# Designing an antibody Fv against a Myroides DUF3887 protein

The binder covers a helical surface bearing tyrosine and phenylalanine side chains, along with a neighbouring stretch of strand and loop rich in charged residues. This surface belongs to a DUF3887 domain-containing protein from Myroides, of which the sequence below may be a single domain.

Target: MRKIFTILLMALAFVACKDTKQSKSLGDQRAGESVIGYYYSFVMSQQFDSIANYVDDDSFTDQQVADLLKVIKERKDSLGTVQSFKMTDWKLTEQNKKEKTKDFYFDYEVTYANKTTKERVFLERDGKELKISKIEFDVQ

Starting Fv: VH: EVQLQQSGPVLVKPGASVKISCKASGYTFTDYEIHWVRQSNGKSLEWIGRIDPEDDWTSYKHNFKDKASLTVDKSSSTAYMELHSLTSEDSAVYYCARKGFKYWGQGTTLTVSS VL: QAVVTQESALTTSPGETVTLTCRSSTGLSDDLMPVNWVQEKPDHLFTGLIAGHDYRFPGVPARFSGSLIGDKAALTITGAQTEDEAIYFCALAMPPIVVFGGGTKLTVL

Modelled complex:
């Protein structure tokens, strides 16, 4: 009885120390995959006007949104339609607890009709909402 | 009994702004987001945005981000939507709805005519 | 084309079973797509029936049920009644936005 109690106390202290170092969460991964999943789904279904709902207004001016949509349409014209997309990696890149912001990137293997390539989608969480802050196409 | 009571019909000229109210009763106002939706004649429902009464956090559909401004007054359990720079294209019936869409206001008819 | 597609109109008779469908153009997994069903009766009377694709709100008649069938959400009315004549909308949570279908006008003859 005394040995079991002592072990439990040491385990609780050890767990508390480990918990202060946790930086990644399954919740952040699921939220990011959801937003990016809807983004790619609108690209696949050619609902380009809906994509503006998924970009961060602080990161994109109206002109930059238009430029992004132009790139996406040009990629459809040259590579064909997106056939599938798969998350291959993700990373929390920055966290500011005072501003309550988090920055991420998510890497996707994207299969177009004529090509499979890597795209990197950057996300920013600002409070309750996660939106696209940048997209890199044809990443090495 | 949960109720969302909206302000009455509005007729305005192009370029005006209007503020539509939505008074909530029968539940704890700060426990649920208030969503705003419009219905144009012969058209489907369009989601405009939402507000969390607990912390005033708002989110808008992109094409409404400069058209609508959502606020709340916790002391009166009332949500507001202000619509800016109105055109005839904004003529519709506007609804508030509680998160989950079980409970809706009765609608506020907005007519923008020259 | 529309992001969320519903039948524009359906006709049934009292006592019949009718199923309304709601499909996203995105084709996303149905396990992750929360779908709400809303009824509009005359005089712009809106009320929610179903949340999370299959949860019937308290006070909604048991003849209404929600389900997922393949890549579609379904609202089934088992033993339709004349008072069920209405327009039925599905609403899909596609964070950060919500998207409504075009609505199905149900006629009960």
């Amino acid at each position: 009885m005394r040995k079991i109690f002592t072990i439990l106390l040491m385990a609780l202290a050890f767990v508390a120390c480990k918990d202060t170092k946790q930086s990644k969460s399954l919740g952040d991964q699921r939220a990011g995959e959801s937003v990016i999943g809807y983004y790619y789904s609108f690209v696949m279904s050619q609902q380009f006007d809906s994509i503006a709902n998924y970009v961060d207004d602080d990161s994109f001016t109206d002109q930059q949104v238009a430029d992004l949509l132009k790139v996406i349409k040009e990629r459809k014209d040259s590579l064909g339609t997106v056939q599938s997309f798969k998350m291959t990696d993700w990373k929390l890149t920055e966290q500011n607890k005072k501003e309550k912001t988090k920055d991420f990137y998510f890497d996707y293997e994207v299969t177009y009709a004529n090509k499979t390539t890597k795209e990197r989608v950057f996300l920013e969480r600002d409070g309750k909402e996660l939106k696209i802050s940048k997209i890199e196409f044809d990443v090495q | 009994e949960v109720q969302l009571q909206q302000s009455g019909p509005v007729l305005v000229k192009p370029g005006a702004s209007v503020k539509i109210s939505c008074k909530a009763s029968g539940y704890t106002f700060t426990d649920y987001e208030i969503h705003w939706v419009r219905q144009s004649n012969g058209k489907s429902l369009e989601w405009i945005g939402r507000i969390d009464p607990e912390d005033d956090w708002t989110s808008y559909k992109h094409n409404f981000k400069d058209k609508a401004s959502l606020t709340v007054d916790k002391s009166s359990s009332t949500a507001y939507m202000e619509l800016h720079s109105l055109t005839s294209e904004d003529s519709a019936v506007y609804y508030c709805a509680r998160k989950g869409f079980k409970y809706w206001g009765q609608g506020t008819t907005l007519t923008v005519s020259s | 084309q529309a992001v969320v597609t519903q039948e524009s109109a359906l006709t049934t008779s009292p006592g019949e079973t009718v199923t309304l469908t709601c499909r996203s153009s995105t084709g996303l997994s149905d396990d992750l797509m929360p779908v709400n069903w809303v009824q509009e009766k005359p005089d712009h009377l809106f009320t929610g029936l179903i949340a999370g694709h299959d949860y019937r709100f308290p006070g909604v008649p048991a003849r209404f049920s929600g389900s997922l069938i393949g890549d579609k959400a379904a609202l089934t009315i088992t033993g339709a009644q004349t008072e069920d004549e209405a327009i039925y909308f599905c609403a899909l949570a596609m964070p950060p936005i919500v998207v409504f279908g075009g609505g199905t006008k149900l006629t009960v003859l």

All structures and outcomes here are computed by a structure prediction model, not measured, and real binding may differ. Residues are numbered sequentially along each chain, without an antibody numbering scheme. Each trial mutates the current lead, initially the starting Fv, and is compared with it.

## Light-chain CDR1 and the helical face

Light-chain Thr26 rests against the target's Ser41 and Phe42. Is binding preserved, improved or reduced following Thr26Ile?

Prediction: improved. Isoleucine keeps these contacts and also reaches target Tyr38, although light-chain Leu28 loses touch with that ring. A larger, nonpolar side chain probably suits the aromatic surface better. This variant becomes the current lead.

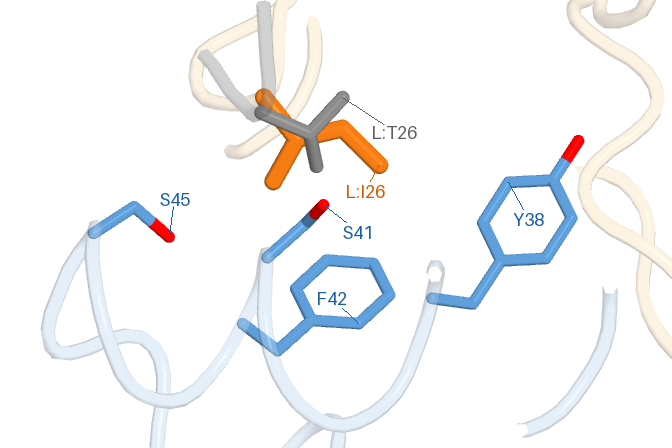
Light-chain Thr26Ile beside target Tyr38, Ser41, Phe42 and Ser45, with the old side chain gray, the new one orange and target residues blue. Each close-up shows one of several predicted models, with close polar atoms joined by dashes; the discussion ignores those that don't recur across predictions.

## Light-chain CDR3

Light-chain Pro96 lies against target Tyr54 and Lys131. What is the likely effect of Pro96Asn?

Prediction: a large loss in binding. The model finds no reliable placement for the antibody. Proline restricts the backbone, so replacing it in this setting may unsettle the loop. The mutation is dropped.

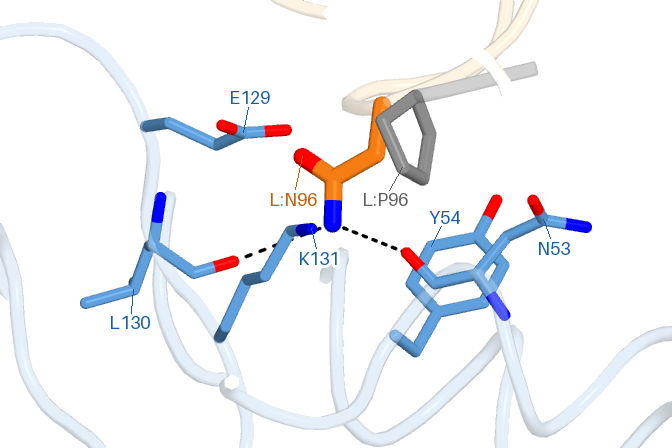
Light-chain Pro96Asn near target Asn53, Tyr54, Glu129, Leu130 and Lys131.

Light-chain Pro95 touches target Tyr38, Pro96 touches target Tyr54 and Lys131, and Ile97 meets target Asn53. How does Pro95Lys/Pro96Asn/Ile97Trp look for binding?

Prediction: very poor. Again no convincing complex forms, and the loss cannot be assigned to any one of the mutations. The current lead stays.

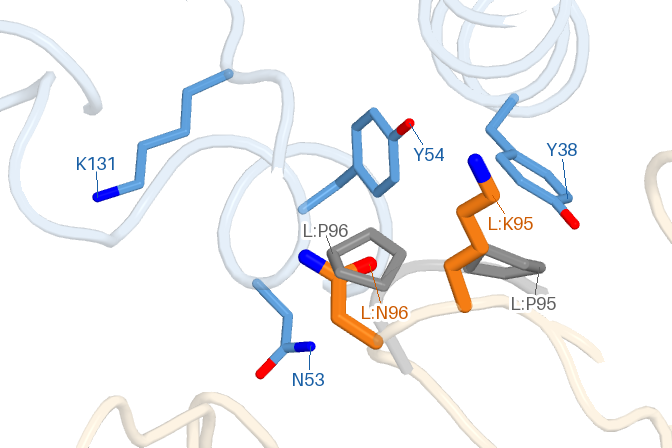
Light-chain Pro95Lys and Pro96Asn with target Tyr38, Asn53, Tyr54 and Lys131.

Taken alone, light-chain Ile97Trp puts a broad ring in place of the side chain touching target Asn53. Is this variant a weaker or stronger partner?

Prediction: much weaker, it appears. Its position on the target is uncertain. Perhaps the loop, with both prolines present, cannot accommodate so much bulk. The variant is set aside.

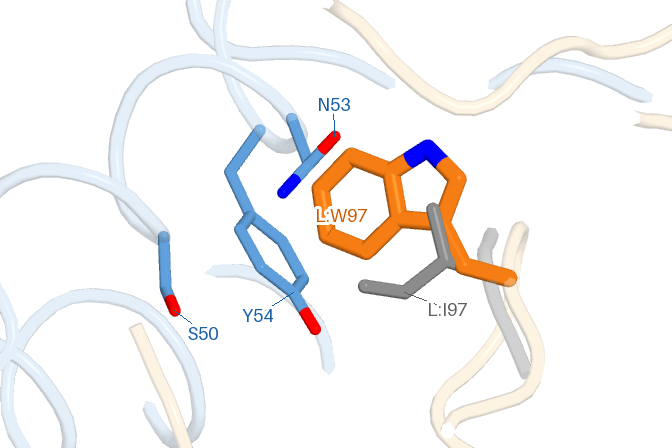
Light-chain Ile97Trp laid onto the earlier pose, near target Ser50, Asn53 and Tyr54.

## The CDR2 loops

Light-chain His53 has no consistent contact with the target. Is His53Thr deleterious to binding?

Prediction: no, it is about neutral. Threonine makes no lasting contact either, which probably explains the indifference. The current lead keeps histidine.

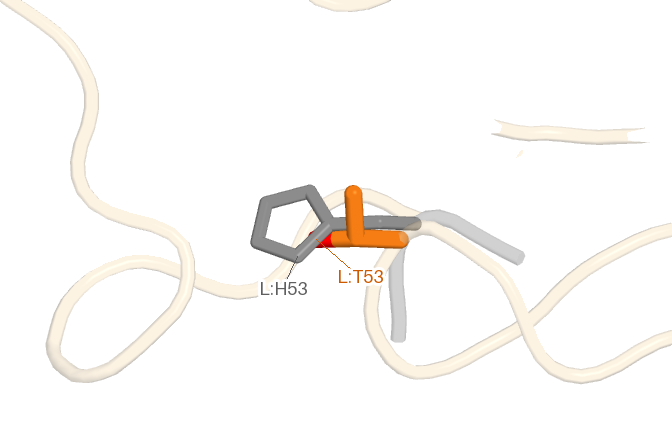
Light-chain His53Thr, with no target residue close enough to draw.

Heavy-chain Ser59 only grazes target Glu129 in the current lead. Does Ser59Asp preserve, improve or reduce binding?

Prediction: binding is reduced. The new carboxylate sits near that of Glu129, and repulsion is the likely cause. The antibody shifts: heavy-chain Trp57 trades target Glu129 for Gly127, and heavy-chain Arg50 gains a salt bridge to Glu129, evidently too little to compensate. Serine stays.

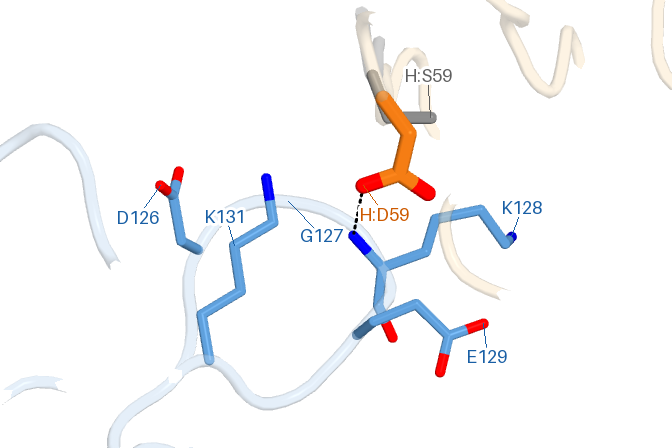
Heavy-chain Ser59Asp beside the target stretch from Asp126 to Glu129, and Lys131.

## The light chain along the aromatic surface

Light-chain Pro95 contacts target Tyr38 and Pro96 contacts target Tyr54 and Lys131, while Val98 has no regular partner on the target. What is the likely effect of Pro95Lys/Pro96Asn/Val98Ile?

Prediction: a gain in binding. Lys95 lies along target Ser34, Val35 and Tyr38, a reminder that lysine's long hydrocarbon stem can serve for packing. Asn96 hydrogen-bonds to the backbone of target Asn53 and Leu130 and rests against Tyr54 and Glu129. Ile98 makes no steady contact.

Since Asn96 fared badly alone, its usefulness seems to depend on its neighbours, perhaps because they reshape the loop. All three mutations enter the current lead.

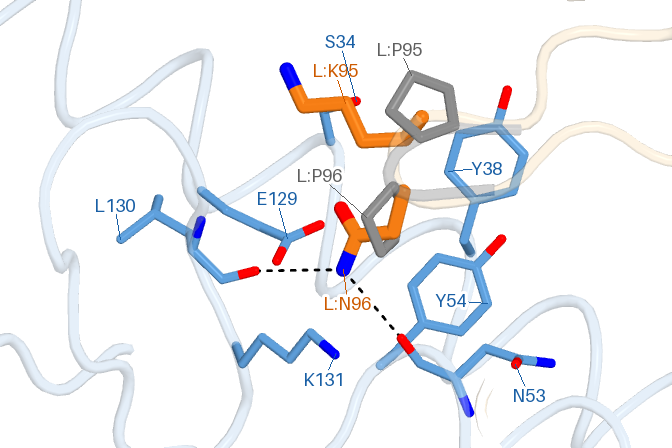
Light-chain Pro95Lys and Pro96Asn among target Ser34, Tyr38, Asn53, Tyr54, Glu129, Leu130 and Lys131.

Light-chain Ile26 sits against target Tyr38, Ser41 and Phe42. With the new CDR3 in place, how does the reversion Ile26Thr look for binding?

Prediction: poor, with a steep decline. The model can no longer dock the antibody with confidence. This supports a role for nonpolar packing here, although the starting Fv managed with threonine, so the size of the effect seems to depend on context. Isoleucine is retained.

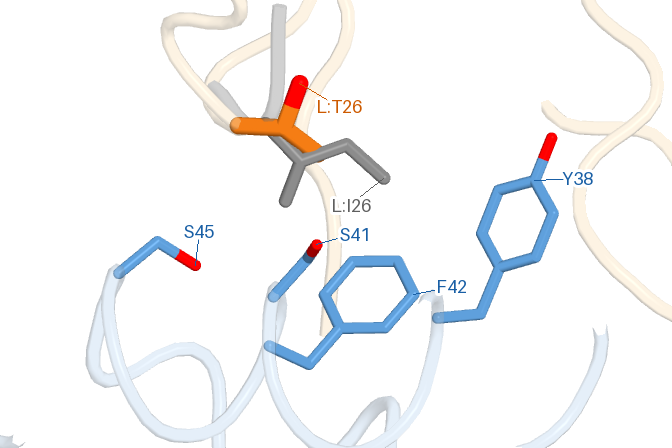
Light-chain Ile26Thr laid onto the earlier pose, beside target Tyr38, Ser41, Phe42 and Ser45.

Light-chain Ile98 has no persistent contact with the target. Is the Ile98Val variant a weaker or stronger partner?

Prediction: apparently neither. Valine also stays out of contact, suggesting that the earlier gain came mainly from Lys95 and Asn96 together. The current lead keeps Ile98.

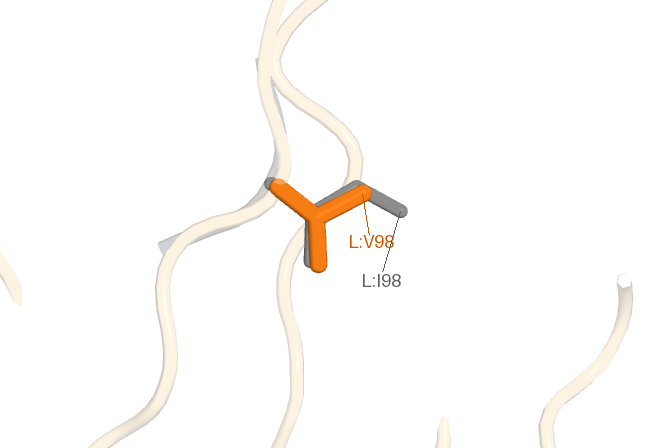
Light-chain Ile98Val, with no target residue near enough to show.

## Heavy-chain CDR2 and the charged patch

Heavy-chain Asp52 and Asp55 both form salt bridges with target Lys128, and light-chain Ile97 touches target Asn53. Is heavy-chain Asp52Leu/Asp55Thr with light-chain Ile97Tyr deleterious to binding?

Prediction: yes, severely. No dependable pose emerges. Stripping both negative charges from around the lysine is a plausible cause, but the tyrosine's share cannot be separated out. None of these mutations is kept.

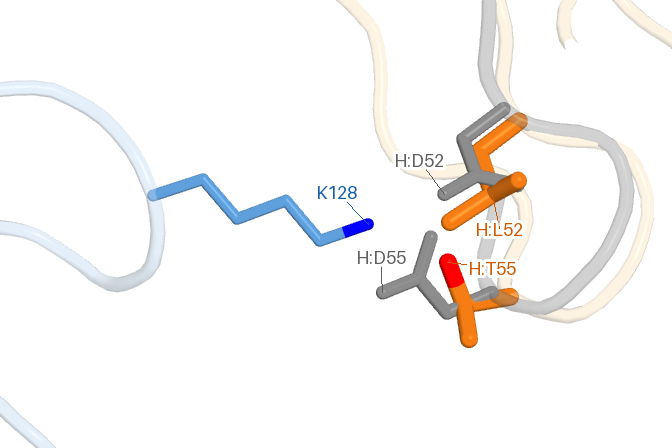
Heavy-chain Asp52Leu and Asp55Thr laid onto the earlier pose, next to target Lys128.

Heavy-chain Asp52Val alone removes one carboxylate that pairs with target Lys128 and leaves Asp55 in place. Is binding preserved, improved or reduced?

Prediction: greatly reduced. The model fails to settle on a binding arrangement. Valine offers neither charge nor side-chain hydrogen bonds, and Asp55 apparently cannot make up for that. Asp52 remains.

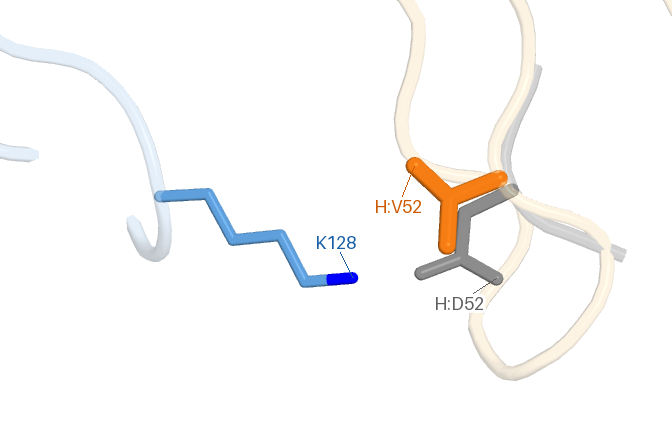
Heavy-chain Asp52Val laid onto the earlier pose, next to target Lys128.

Heavy-chain Arg50 brushes target Glu129. Light-chain Asn96 bonds to the backbone of target Asn53 and Leu130 while touching Tyr54 and Glu129, and light-chain Ile97 meets target Asn53. What is the likely effect of heavy-chain Arg50Tyr with light-chain Asn96Asp/Ile97Phe?

Prediction: a major loss in binding, with no trustworthy complex. Aspartate lacks asparagine's hydrogen-bond donor and brings negative charge near Glu129, just as the positive arginine is removed. Any of these changes, or the phenylalanine, could contribute. The current lead is unchanged.

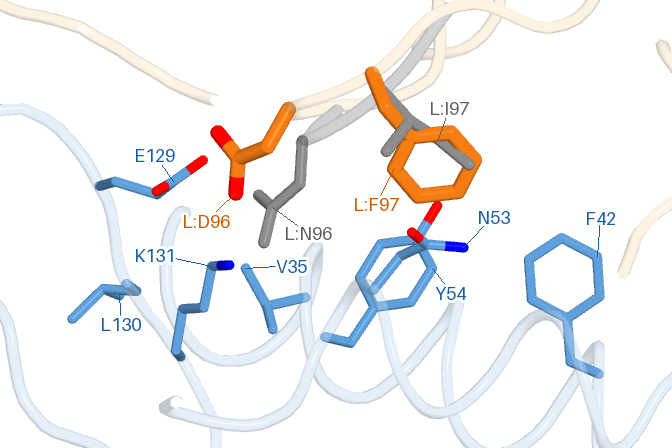
Light-chain Asn96Asp and Ile97Phe laid onto the earlier pose, with target residues including Phe42, Asn53, Tyr54, Glu129 and Leu130.

## Light-chain CDR3 and CDR2

Light-chain Ile97, now following Lys95 and Asn96, still touches only Asn53 on the target. How does Ile97Trp look for binding in this setting?

Prediction: promising, as binding improves. Tryptophan packs against target Phe42, Ser50, Asn53 and Tyr54, and hydrogen-bonds to Tyr54. Light-chain Met94 also reaches target Phe42, and light-chain Ala2 gains a backbone hydrogen bond with target Gln47. This variant becomes the current lead.

The proline-free loop may let the ring fit, but that cannot be the whole story. The earlier Pro95Lys/Pro96Asn/Ile97Trp variant fared very badly and differs only in having Val98, a contrast the contacts do not explain.

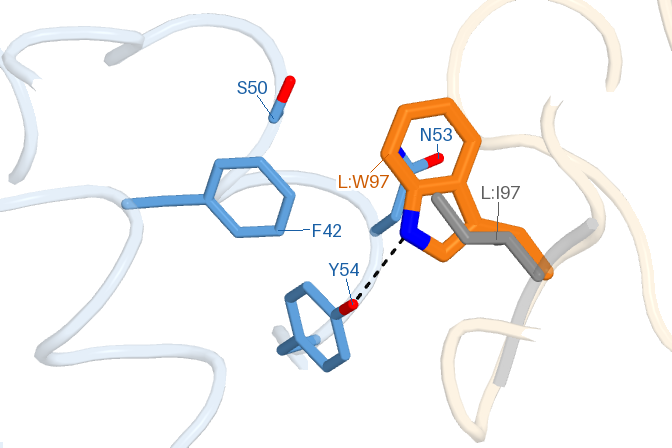
Light-chain Ile97Trp among target Phe42, Ser50, Asn53 and Tyr54.

Light-chain His53 remains without a steady contact on the target. Does His53Thr make this lead a weaker or stronger partner?

Prediction: neither, it seems. Threonine again finds nothing to hold, consistent with a position outside the interface. Histidine stays.

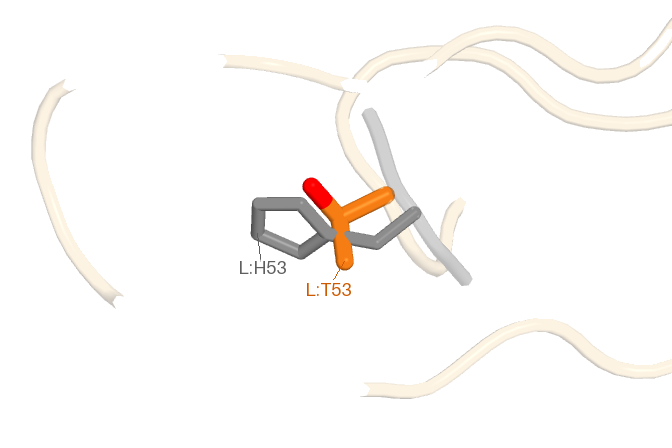
Light-chain His53Thr, with no target residue within drawing range.

Light-chain Lys95 packs against target Val35 and Tyr38, Asn96 bonds to the backbone of target Asn53 and Leu130, and Trp97 engages target Phe42, Ser50, Asn53 and Tyr54. Is Lys95Pro/Asn96Pro/Trp97Ile deleterious to binding?

Prediction: yes, strongly. Pro95 touches only target Tyr38, Pro96 lies against target Tyr54, Glu129 and Lys131 without the hydrogen bonds, and Ile97 reaches only target Asn53. The antibody shifts, losing the heavy-chain Arg50 salt bridge to target Glu129, the light-chain Ala2 bond to target Gln47 and the light-chain Met33 contact with target Tyr38. The three replaced residues probably help seat the wider interface. The current lead stands.

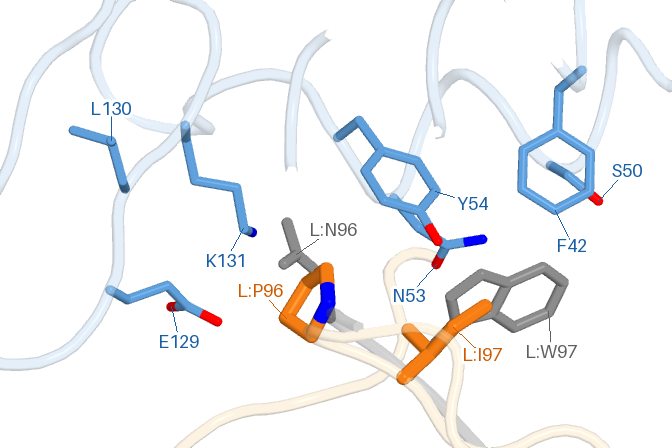
Light-chain Asn96Pro and Trp97Ile near target Phe42, Ser50, Asn53, Tyr54, Glu129, Leu130 and Lys131.

## The whole interface

The best design overall carries light-chain Thr26Ile/Pro95Lys/Pro96Asn/Ile97Trp/Val98Ile. It is predicted to bind far better than the starting Fv, and its interface is modelled with confidence.

Final Fv: VH: EVQLQQSGPVLVKPGASVKISCKASGYTFTDYEIHWVRQSNGKSLEWIGRIDPEDDWTSYKHNFKDKASLTVDKSSSTAYMELHSLTSEDSAVYYCARKGFKYWGQGTTLTVSS VL: QAVVTQESALTTSPGETVTLTCRSSIGLSDDLMPVNWVQEKPDHLFTGLIAGHDYRFPGVPARFSGSLIGDKAALTITGAQTEDEAIYFCALAMKNWIVFGGGTKLTVL

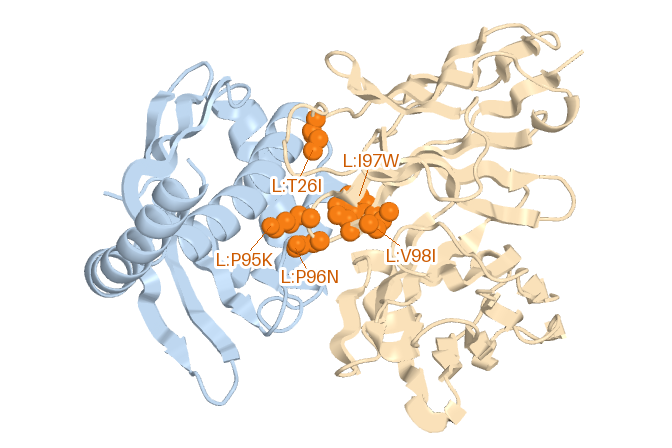
The final complex, with the target pale blue, the binder pale orange and side chains that differ from the start as orange spheres.

On the helical face, the predictions favor nonpolar packing around target Tyr38, Phe42 and Tyr54. That means isoleucine at light-chain 26 and, in light-chain CDR3, a long side chain at 95, a neutral hydrogen-bonding amide at 96 and tryptophan at 97. These CDR3 residues are best treated as a set, with Ile98 retained, since Asn96 and Trp97 each fare badly when introduced alone into the original loop.

At the charged patch, the predictions favor complementary partners. Target Lys128 pairs with heavy-chain Asp52 and Asp55, of which only Asp52 is tested alone. Target Glu129 takes a salt bridge from heavy-chain Arg50 and a hydrogen bond from heavy-chain Ser59. Light-chain 53 appears to matter little.

The changes to avoid, by these predictions, are a nonpolar replacement for heavy-chain Asp52, added negative charge beside target Glu129, a return to threonine at light-chain 26 and restoration of the original Pro95, Pro96 and Ile97 in the light chain.